Side-chain swaps in a minibinder against a bacterial nucleotide modification associated domain-containing protein

Target sequence: MAKMTALKILEEAAALKQQKSKDYQGSQFEEEDYFPFGDLSYMQMVHTKYLRMRSVLNQEHTNFESLEDSLIDMINYCAMWAAYIVNKEQSDE

Starting binder, 92 residues: SNPELRKLKKERYRTLYEIQKLKEKGASPEEIRAAIDKLFEINEKIFEALGGDDDAPEERFFNPKDFLEVLKSDDPELRKFARENLKPFRNQ

This is the structural model for those sequences.
Amino acid sequence: MAKMTALKILEEAAALKQQKSKDYQGSQFEEEDYFPFGDLSYMQMVHTKYLRMRSVLNQEHTNFESLEDSLIDMINYCAMWAAYIVNKEQSDE
Amino acid sequence: SNPELRKLKKERYRTLYEIQKLKEKGASPEEIRAAIDKLFEINEKIFEALGGDDDAPEERFFNPKDFLEVLKSDDPELRKFARENLKPFRNQ
């Protein structure tokens, strides 16, 4: 069977991000409105996913699907955070 | 509903505002770091109070329902903070 790779995981995360971005269409709030405190807003989402992963690893029987889901979400929040930083640095000029 | 959760969420908003004010006045990196550590200690308590539900809307700093309740707070500084940080309502 084909071995999963980090690149394929990044592709999966990108597809999920694209799907979740469509969920904001028609909403009163844009995606960035959900992150109004800058770095701290993105860091908070990463921290919450870390807490979930820690909780899953502390369970008697590890739920690997839940662990994978949290990792995929964390990848996307990290990407969003990095994009925010890049955009902010360009705006400061 | 849950009074402890409500108290923790209010304390989290207060700490966010404290960090904003510390940055505006050029506070030391150590002082800002301590406030950020406090913020994330509160985050962990909120996570635990929600039974570890990392998808609950209450996990987020911005939750439209809770943030709109802060706009109606009896604390004028919290009301000001909410208006400054909720883009659709900044000019109200």

The site on the target is mostly helical. L40, M43, Q44, H47, T48 and L51 form a strip of mixed greasy and polar side chains, bordered by the basic K49, R52 and R54. Beside it lies a largely aromatic patch of F29, Y34, P36 and F37. The binder starts with helix 2 along the strip, helix 3 by K49, and helices 4 and 5 at the patch. All structures and effects described here are computed, and none is measured. Each candidate is made from the best design so far, the parent, and compared with it.

The first candidate carries F47W in binder helix 2, and predicted binding is reduced. Phenylalanine lies against the target's L51 and R52, whereas tryptophan keeps L51 but exchanges R52 for S55. The larger ring probably fits less well beside the arginine, and the starting design remains the parent.

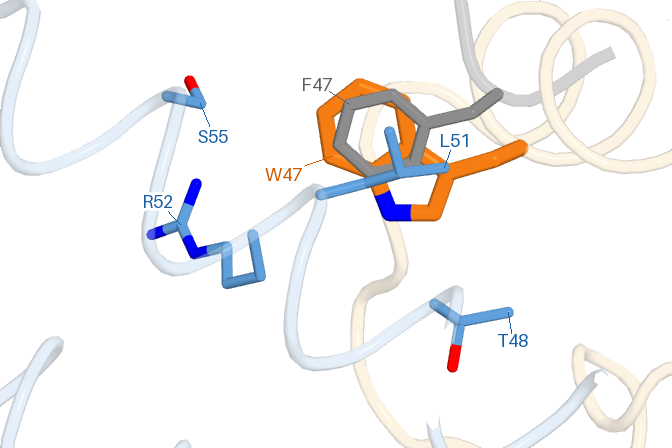
F47W near the target's T48, L51, R52 and S55, with the old side chain gray, the new one orange and target residues blue. Only one of the repeated predictions is pictured each time, with dashes for its possible hydrogen bonds; the text counts only contacts that most of the models share.

With P57V in helix 3, computed binding goes up. Proline has no lasting target contact, while valine meets the target's T48, whose methyl group suits a small hydrophobic partner. Binder E58 also reaches target M45, and R12 hydrogen bonds to target Q44, though E59 and F61 lose contacts. The gain may reflect both the valine and this local resettling. This candidate becomes the parent.

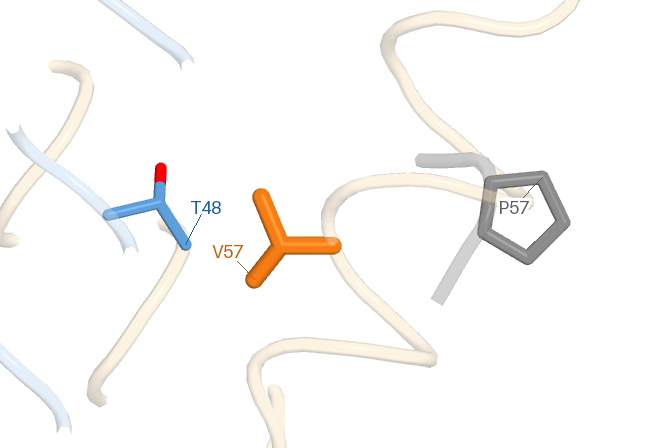
P57V beside target T48, with the old binder laid onto the new pose.

F67W in helix 4 leaves predicted binding essentially unchanged. Phenylalanine touches the target's P36 and F37, and tryptophan only F37. The extra ring area brings no evident benefit, and the swap is not kept.

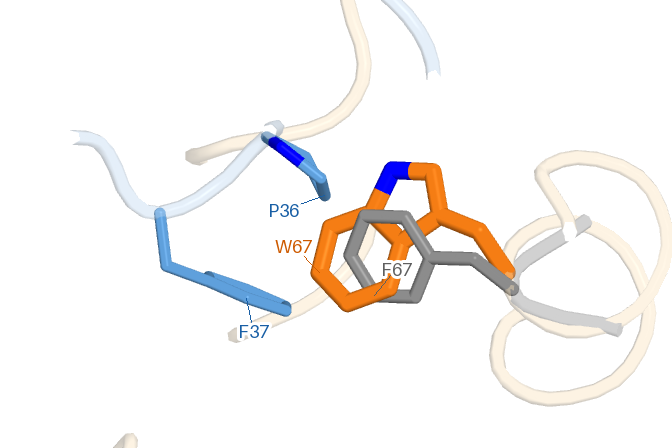
F67W with the target's P36 and F37.

When I36V and F47V are made together in helix 2, computed binding goes down sharply. Position 36 still meets target L40, but V47 touches T48 and L51 instead of spanning L51, R52 and S55. The binder moves on the target, and its D54 also loses R52. Removing the ring is a plausible cause, though the pair cannot be separated.

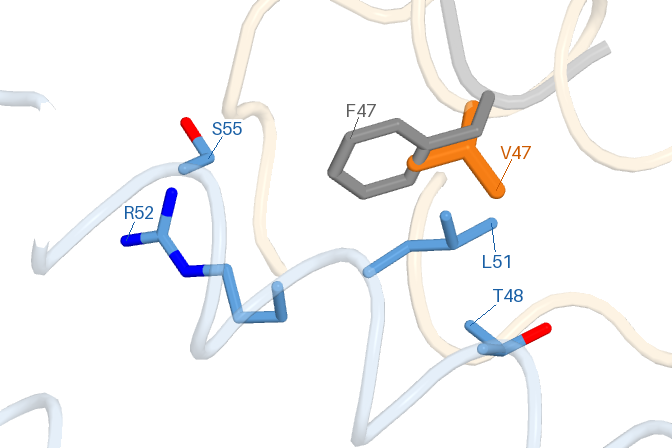
F47V among the target's T48, L51, R52 and S55.

Predicted binding is improved by F62H, in the loop after helix 3, together with F81L in helix 5. Histidine keeps the contacts that phenylalanine has in the parent, with target Q44 and M45, and its polar ring may be more comfortable beside a glutamine. L81 gives up target F37, as does binder F67. The contacts do not explain the gain or assign it to either swap. Both are carried into the new parent.

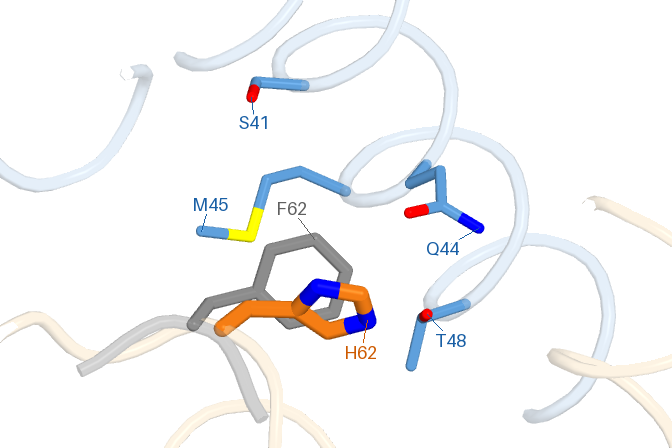
F62H near the target's S41, Q44, M45 and T48.

For L16V in helix 1, predicted binding is about the same. The shorter side chain still reaches target F37, so leucine's extra length seems dispensable. The parent stays.

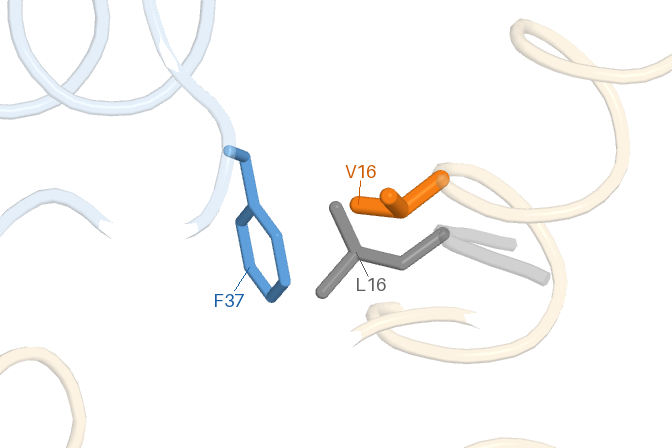
L16V beside target F37.

The next candidate combines N43V in helix 2 with Q92N at the C-terminus, and computed binding goes down steeply. N43 hydrogen bonds to the target's H47 and T48, while valine has no polar group and only grazes them. Position 92 has no stable contact before or after, which points to the lost hydrogen bonds as the likelier cause.

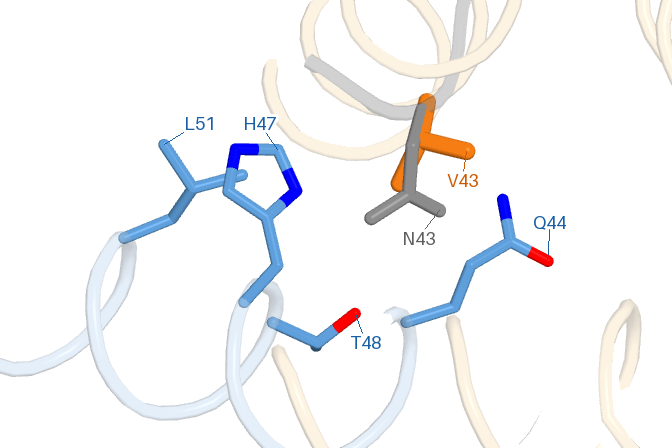
N43V with the target's Q44, H47, T48 and L51.

Q92Y alone leaves predicted binding effectively unchanged. Tyrosine reaches target D33 where glutamine has no regular partner, but a contact from a presumably mobile chain end may be worth little. It is not adopted.

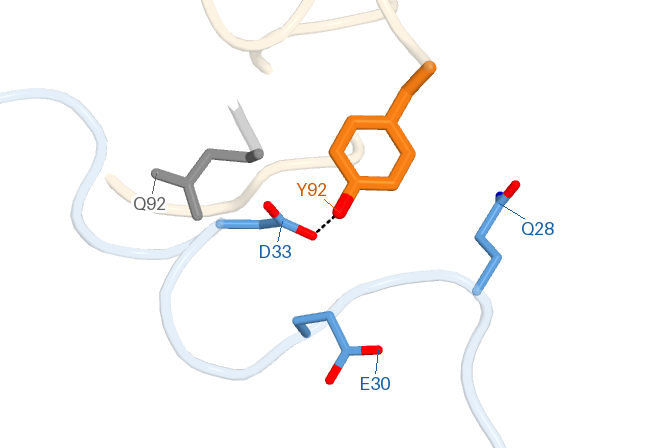
Q92Y near the target's Q28, E30 and D33, with the old binder overlaid on the new pose.

With G52D, in the loop between helices 2 and 3, predicted binding is greatly reduced. Glycine just brushes target R52, and aspartate forms no salt bridge there or any other steady contact. The binder repositions, losing D55's salt bridge to target K49 and V57's contact with T48. The turn may need a backbone shape that glycine adopts most easily.

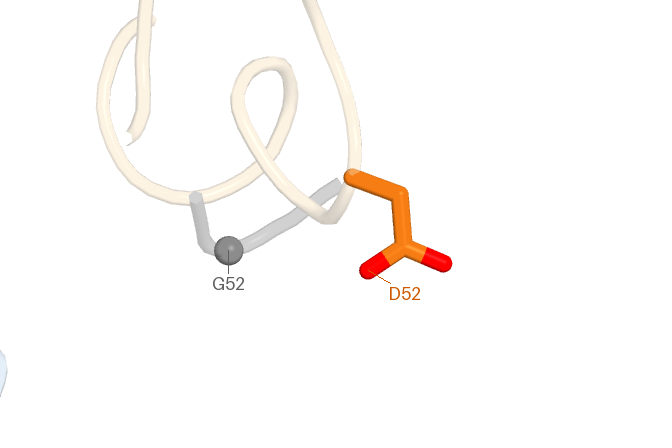
G52D, with the old binder laid onto the new pose and no target residue near enough to draw.

Computed binding goes down when F47W is paired with L68F in helix 4. Tryptophan again loses target R52, and F68 only skims target F29, which leucine contacts properly. Binder N43 also loses its hydrogen bonds to the target's H47 and T48. The result agrees with F47W alone, so the share due to L68F is unknown.

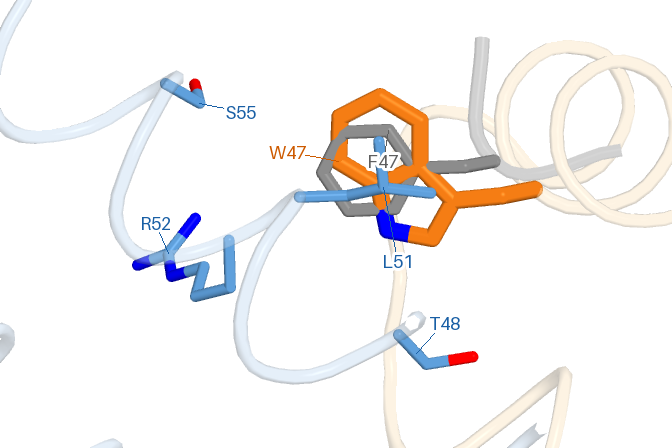
F47W with the target's T48, L51, R52 and S55.

L16I with F40L leaves predicted binding roughly unchanged. In helix 1, isoleucine keeps target F37 and adds target L40. In helix 2, the new leucine holds the target's M43 and H47 but not Q44, while binder I36 moves from target L40 to M43. These hydrophobic residues appear able to redistribute their contacts. Neither swap is kept.

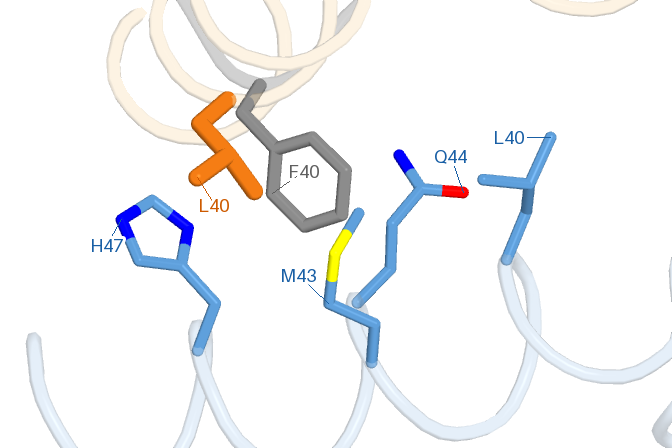
F40L facing the target's L40, M43, Q44 and H47.

Predicted binding is reduced by N43Y. Tyrosine rests against target Q44 without replacing asparagine's hydrogen bonds to H47 and T48, and new binder contacts with target F29 and F37 do not compensate. Taken with the valine candidate, this suggests that the position needs a short polar side chain.

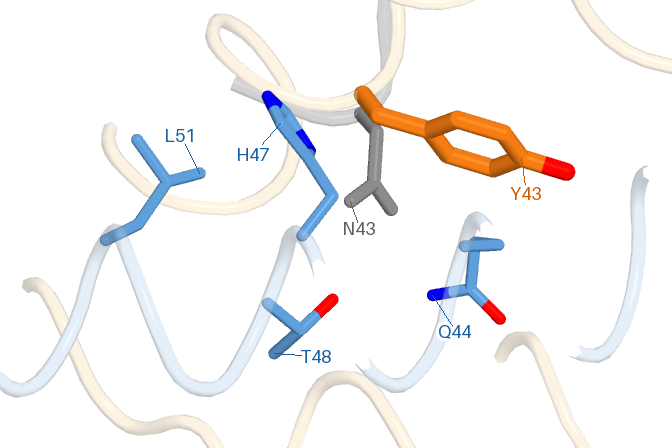
N43Y near the target's Q44, H47, T48 and L51.

For D54P in helix 3 plus F89L in helix 5, computed binding goes down. Proline stays against target R52 but cannot keep aspartate's salt bridge to K49, and L89 scarcely reaches target P36, which phenylalanine contacts. The hydrogen bonds from binder N43 disappear too. Any of these losses could contribute.

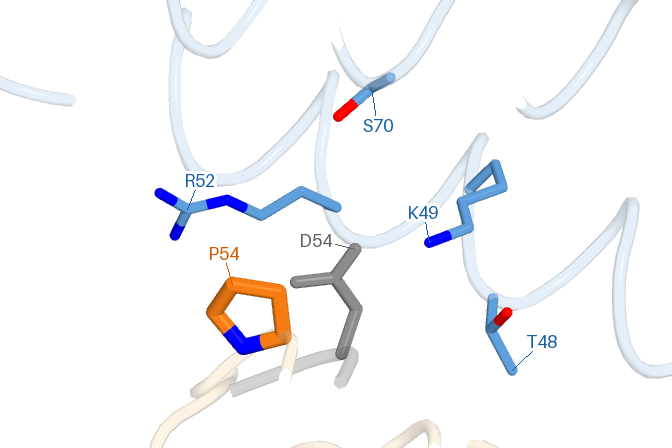
D54P among the target's T48, K49, R52 and S70.

E44Q in helix 2 leaves predicted binding much as it is. Glutamine keeps the contact with target L51 but drops the salt bridge to R54, so that charge pair seems to add little. The parent retains glutamate.

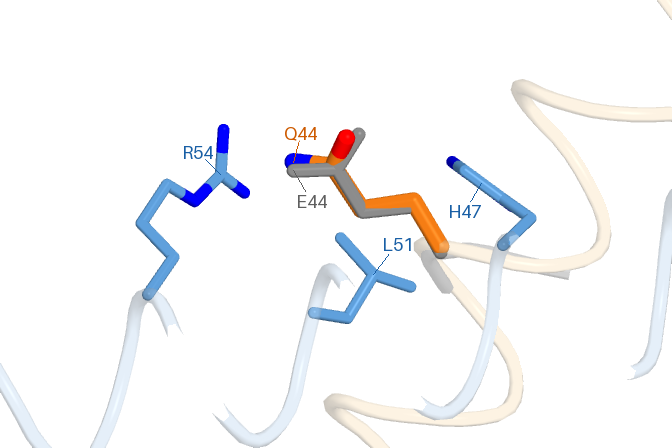
E44Q with the target's H47, L51 and R54.

With L39I in helix 2, predicted binding is essentially unchanged. Leucine contacts the target's L40 and Q44, while isoleucine makes only glancing contact with Q44. Those contacts appear to matter little by themselves, and the swap is left behind.

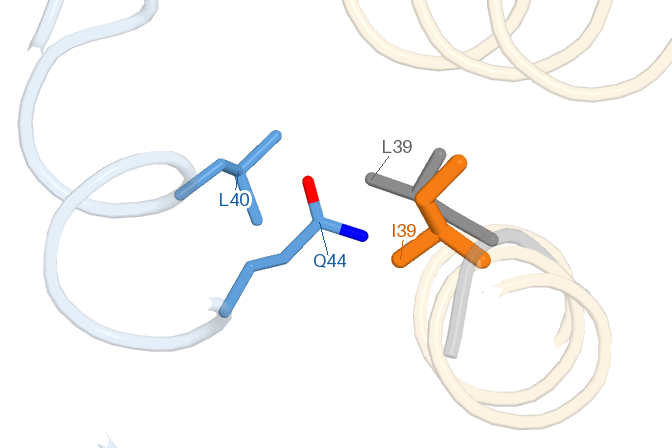
L39I beside the target's L40 and Q44.

Computed binding goes down with R12N in helix 1. In this parent, arginine only brushes the target's F37 and Q44, whereas asparagine hydrogen bonds to Q44. Binder Y17 and Q20 gain contact with F37, while I36 loses target L40. The contacts offer no clear reason for the decline.

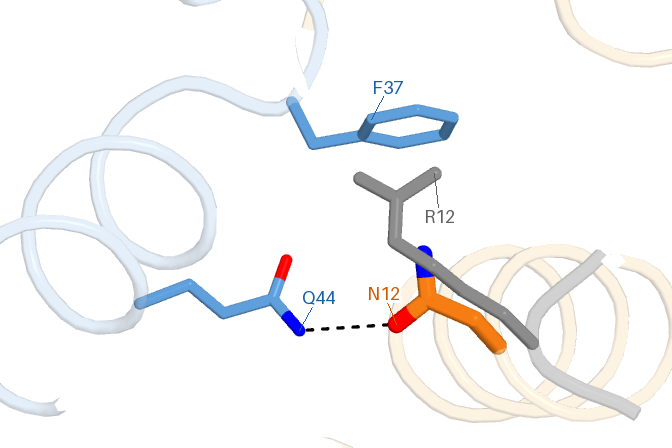
R12N near the target's F37 and Q44.

L16W and L39Y together send computed binding down sharply. W16 stays on target F37, and Y39 leaves the target's L40 and Q44 for F37 as well. The binder is displaced, losing I19's contact with target L40, F47's with S55 and E58's salt bridge to K49. Two large rings probably crowd a space that accommodates aliphatic side chains.

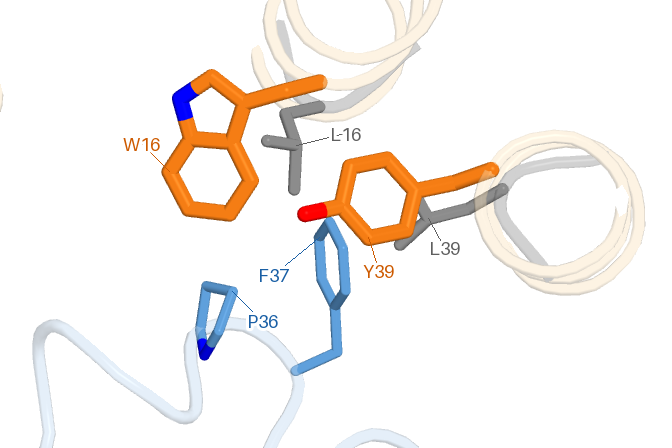
L39Y and L16W by the target's P36 and F37, with the old binder overlaid on the new pose.

When D54P is combined with N63S, in the loop before helix 4, predicted binding is reduced. Proline touches the target's K49 and R52 without a salt bridge, and position 63 only grazes target Y34 either way. Binder N43 again loses its hydrogen bonds. D54P is the common element in two such declines and the likelier cause, although it is never tested alone.

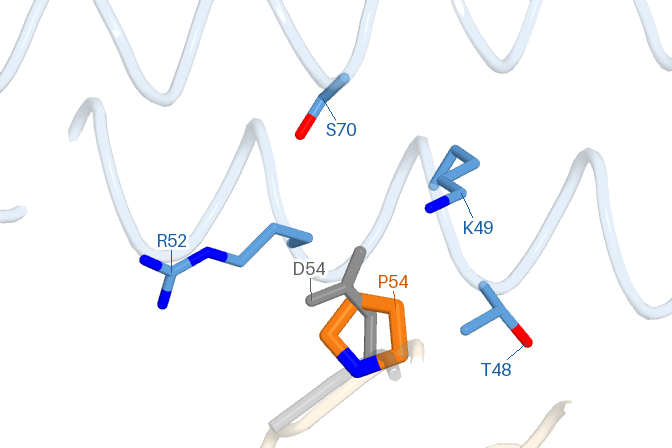
D54P with the target's T48, K49, R52 and S70.

With H62L and P64K, computed binding goes down. Leucine keeps histidine's contacts with target Q44 and M45. In helix 4, lysine gains a salt bridge and a backbone hydrogen bond to target D33 but abandons proline's contacts with F29 and Y34. The loss could come from leaving those rings, from removing the polar histidine, or from both.

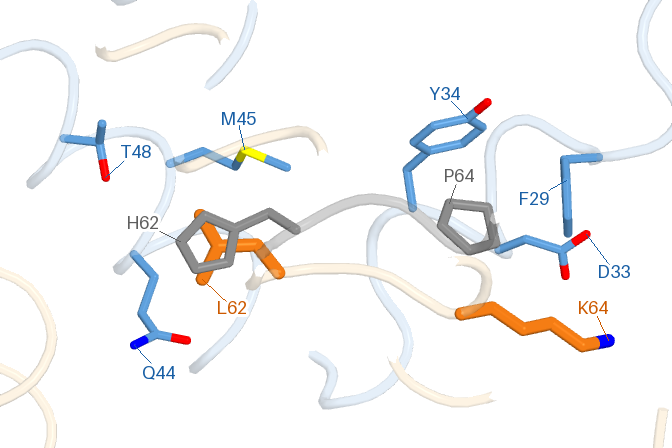
H62L and P64K with the target's F29, D33, Y34, Q44, M45 and T48.

The best design overall carries P57V, F62H and F81L. Its predicted binding is improved over the start, and its interface is modelled with confidence.

Final sequence: SNPELRKLKKERYRTLYEIQKLKEKGASPEEIRAAIDKLFEINEKIFEALGGDDDAVEERFHNPKDFLEVLKSDDPELRKLARENLKPFRNQ

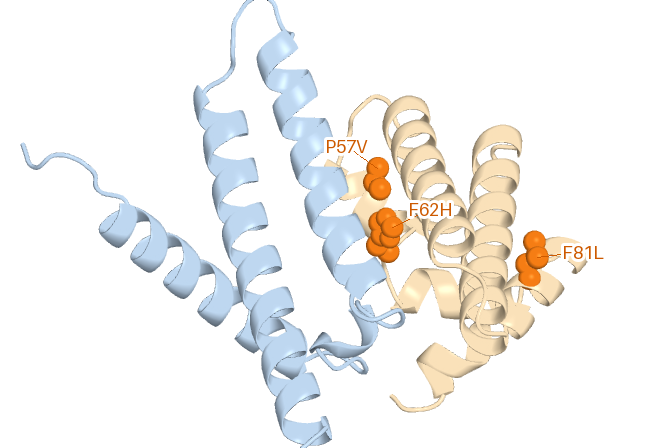
The final complex, with the target pale blue, the binder pale orange and side chains that differ from the start as orange spheres.

Along the target's helical strip, the predictions favor a short hydrogen-bonding residue, binder N43, at H47 and T48, and a small hydrophobic one, V57, at T48. They favor phenylalanine at binder position 47 across the target's L51 and R52, with tryptophan worse and valine worse in a paired swap. Target K49 is paired with the acidic binder residues D54, D55 and E58, while the salt bridge to R54 appears optional. Binder H62 at target Q44 and M45, and P64 at F29 and Y34, are worth retaining, though the evidence comes from paired swaps.

Around the target's F37, L40 and M43, the predictions tolerate modest aliphatic changes at binder positions 16, 39 and 40. They argue against large rings at 16 and 39 together, aspartate in place of binder G52, asparagine in place of R12, and probably proline at 54. Every candidate that loses the N43 hydrogen bonds has reduced predicted binding, so those bonds deserve a check after any swap, even a distant one.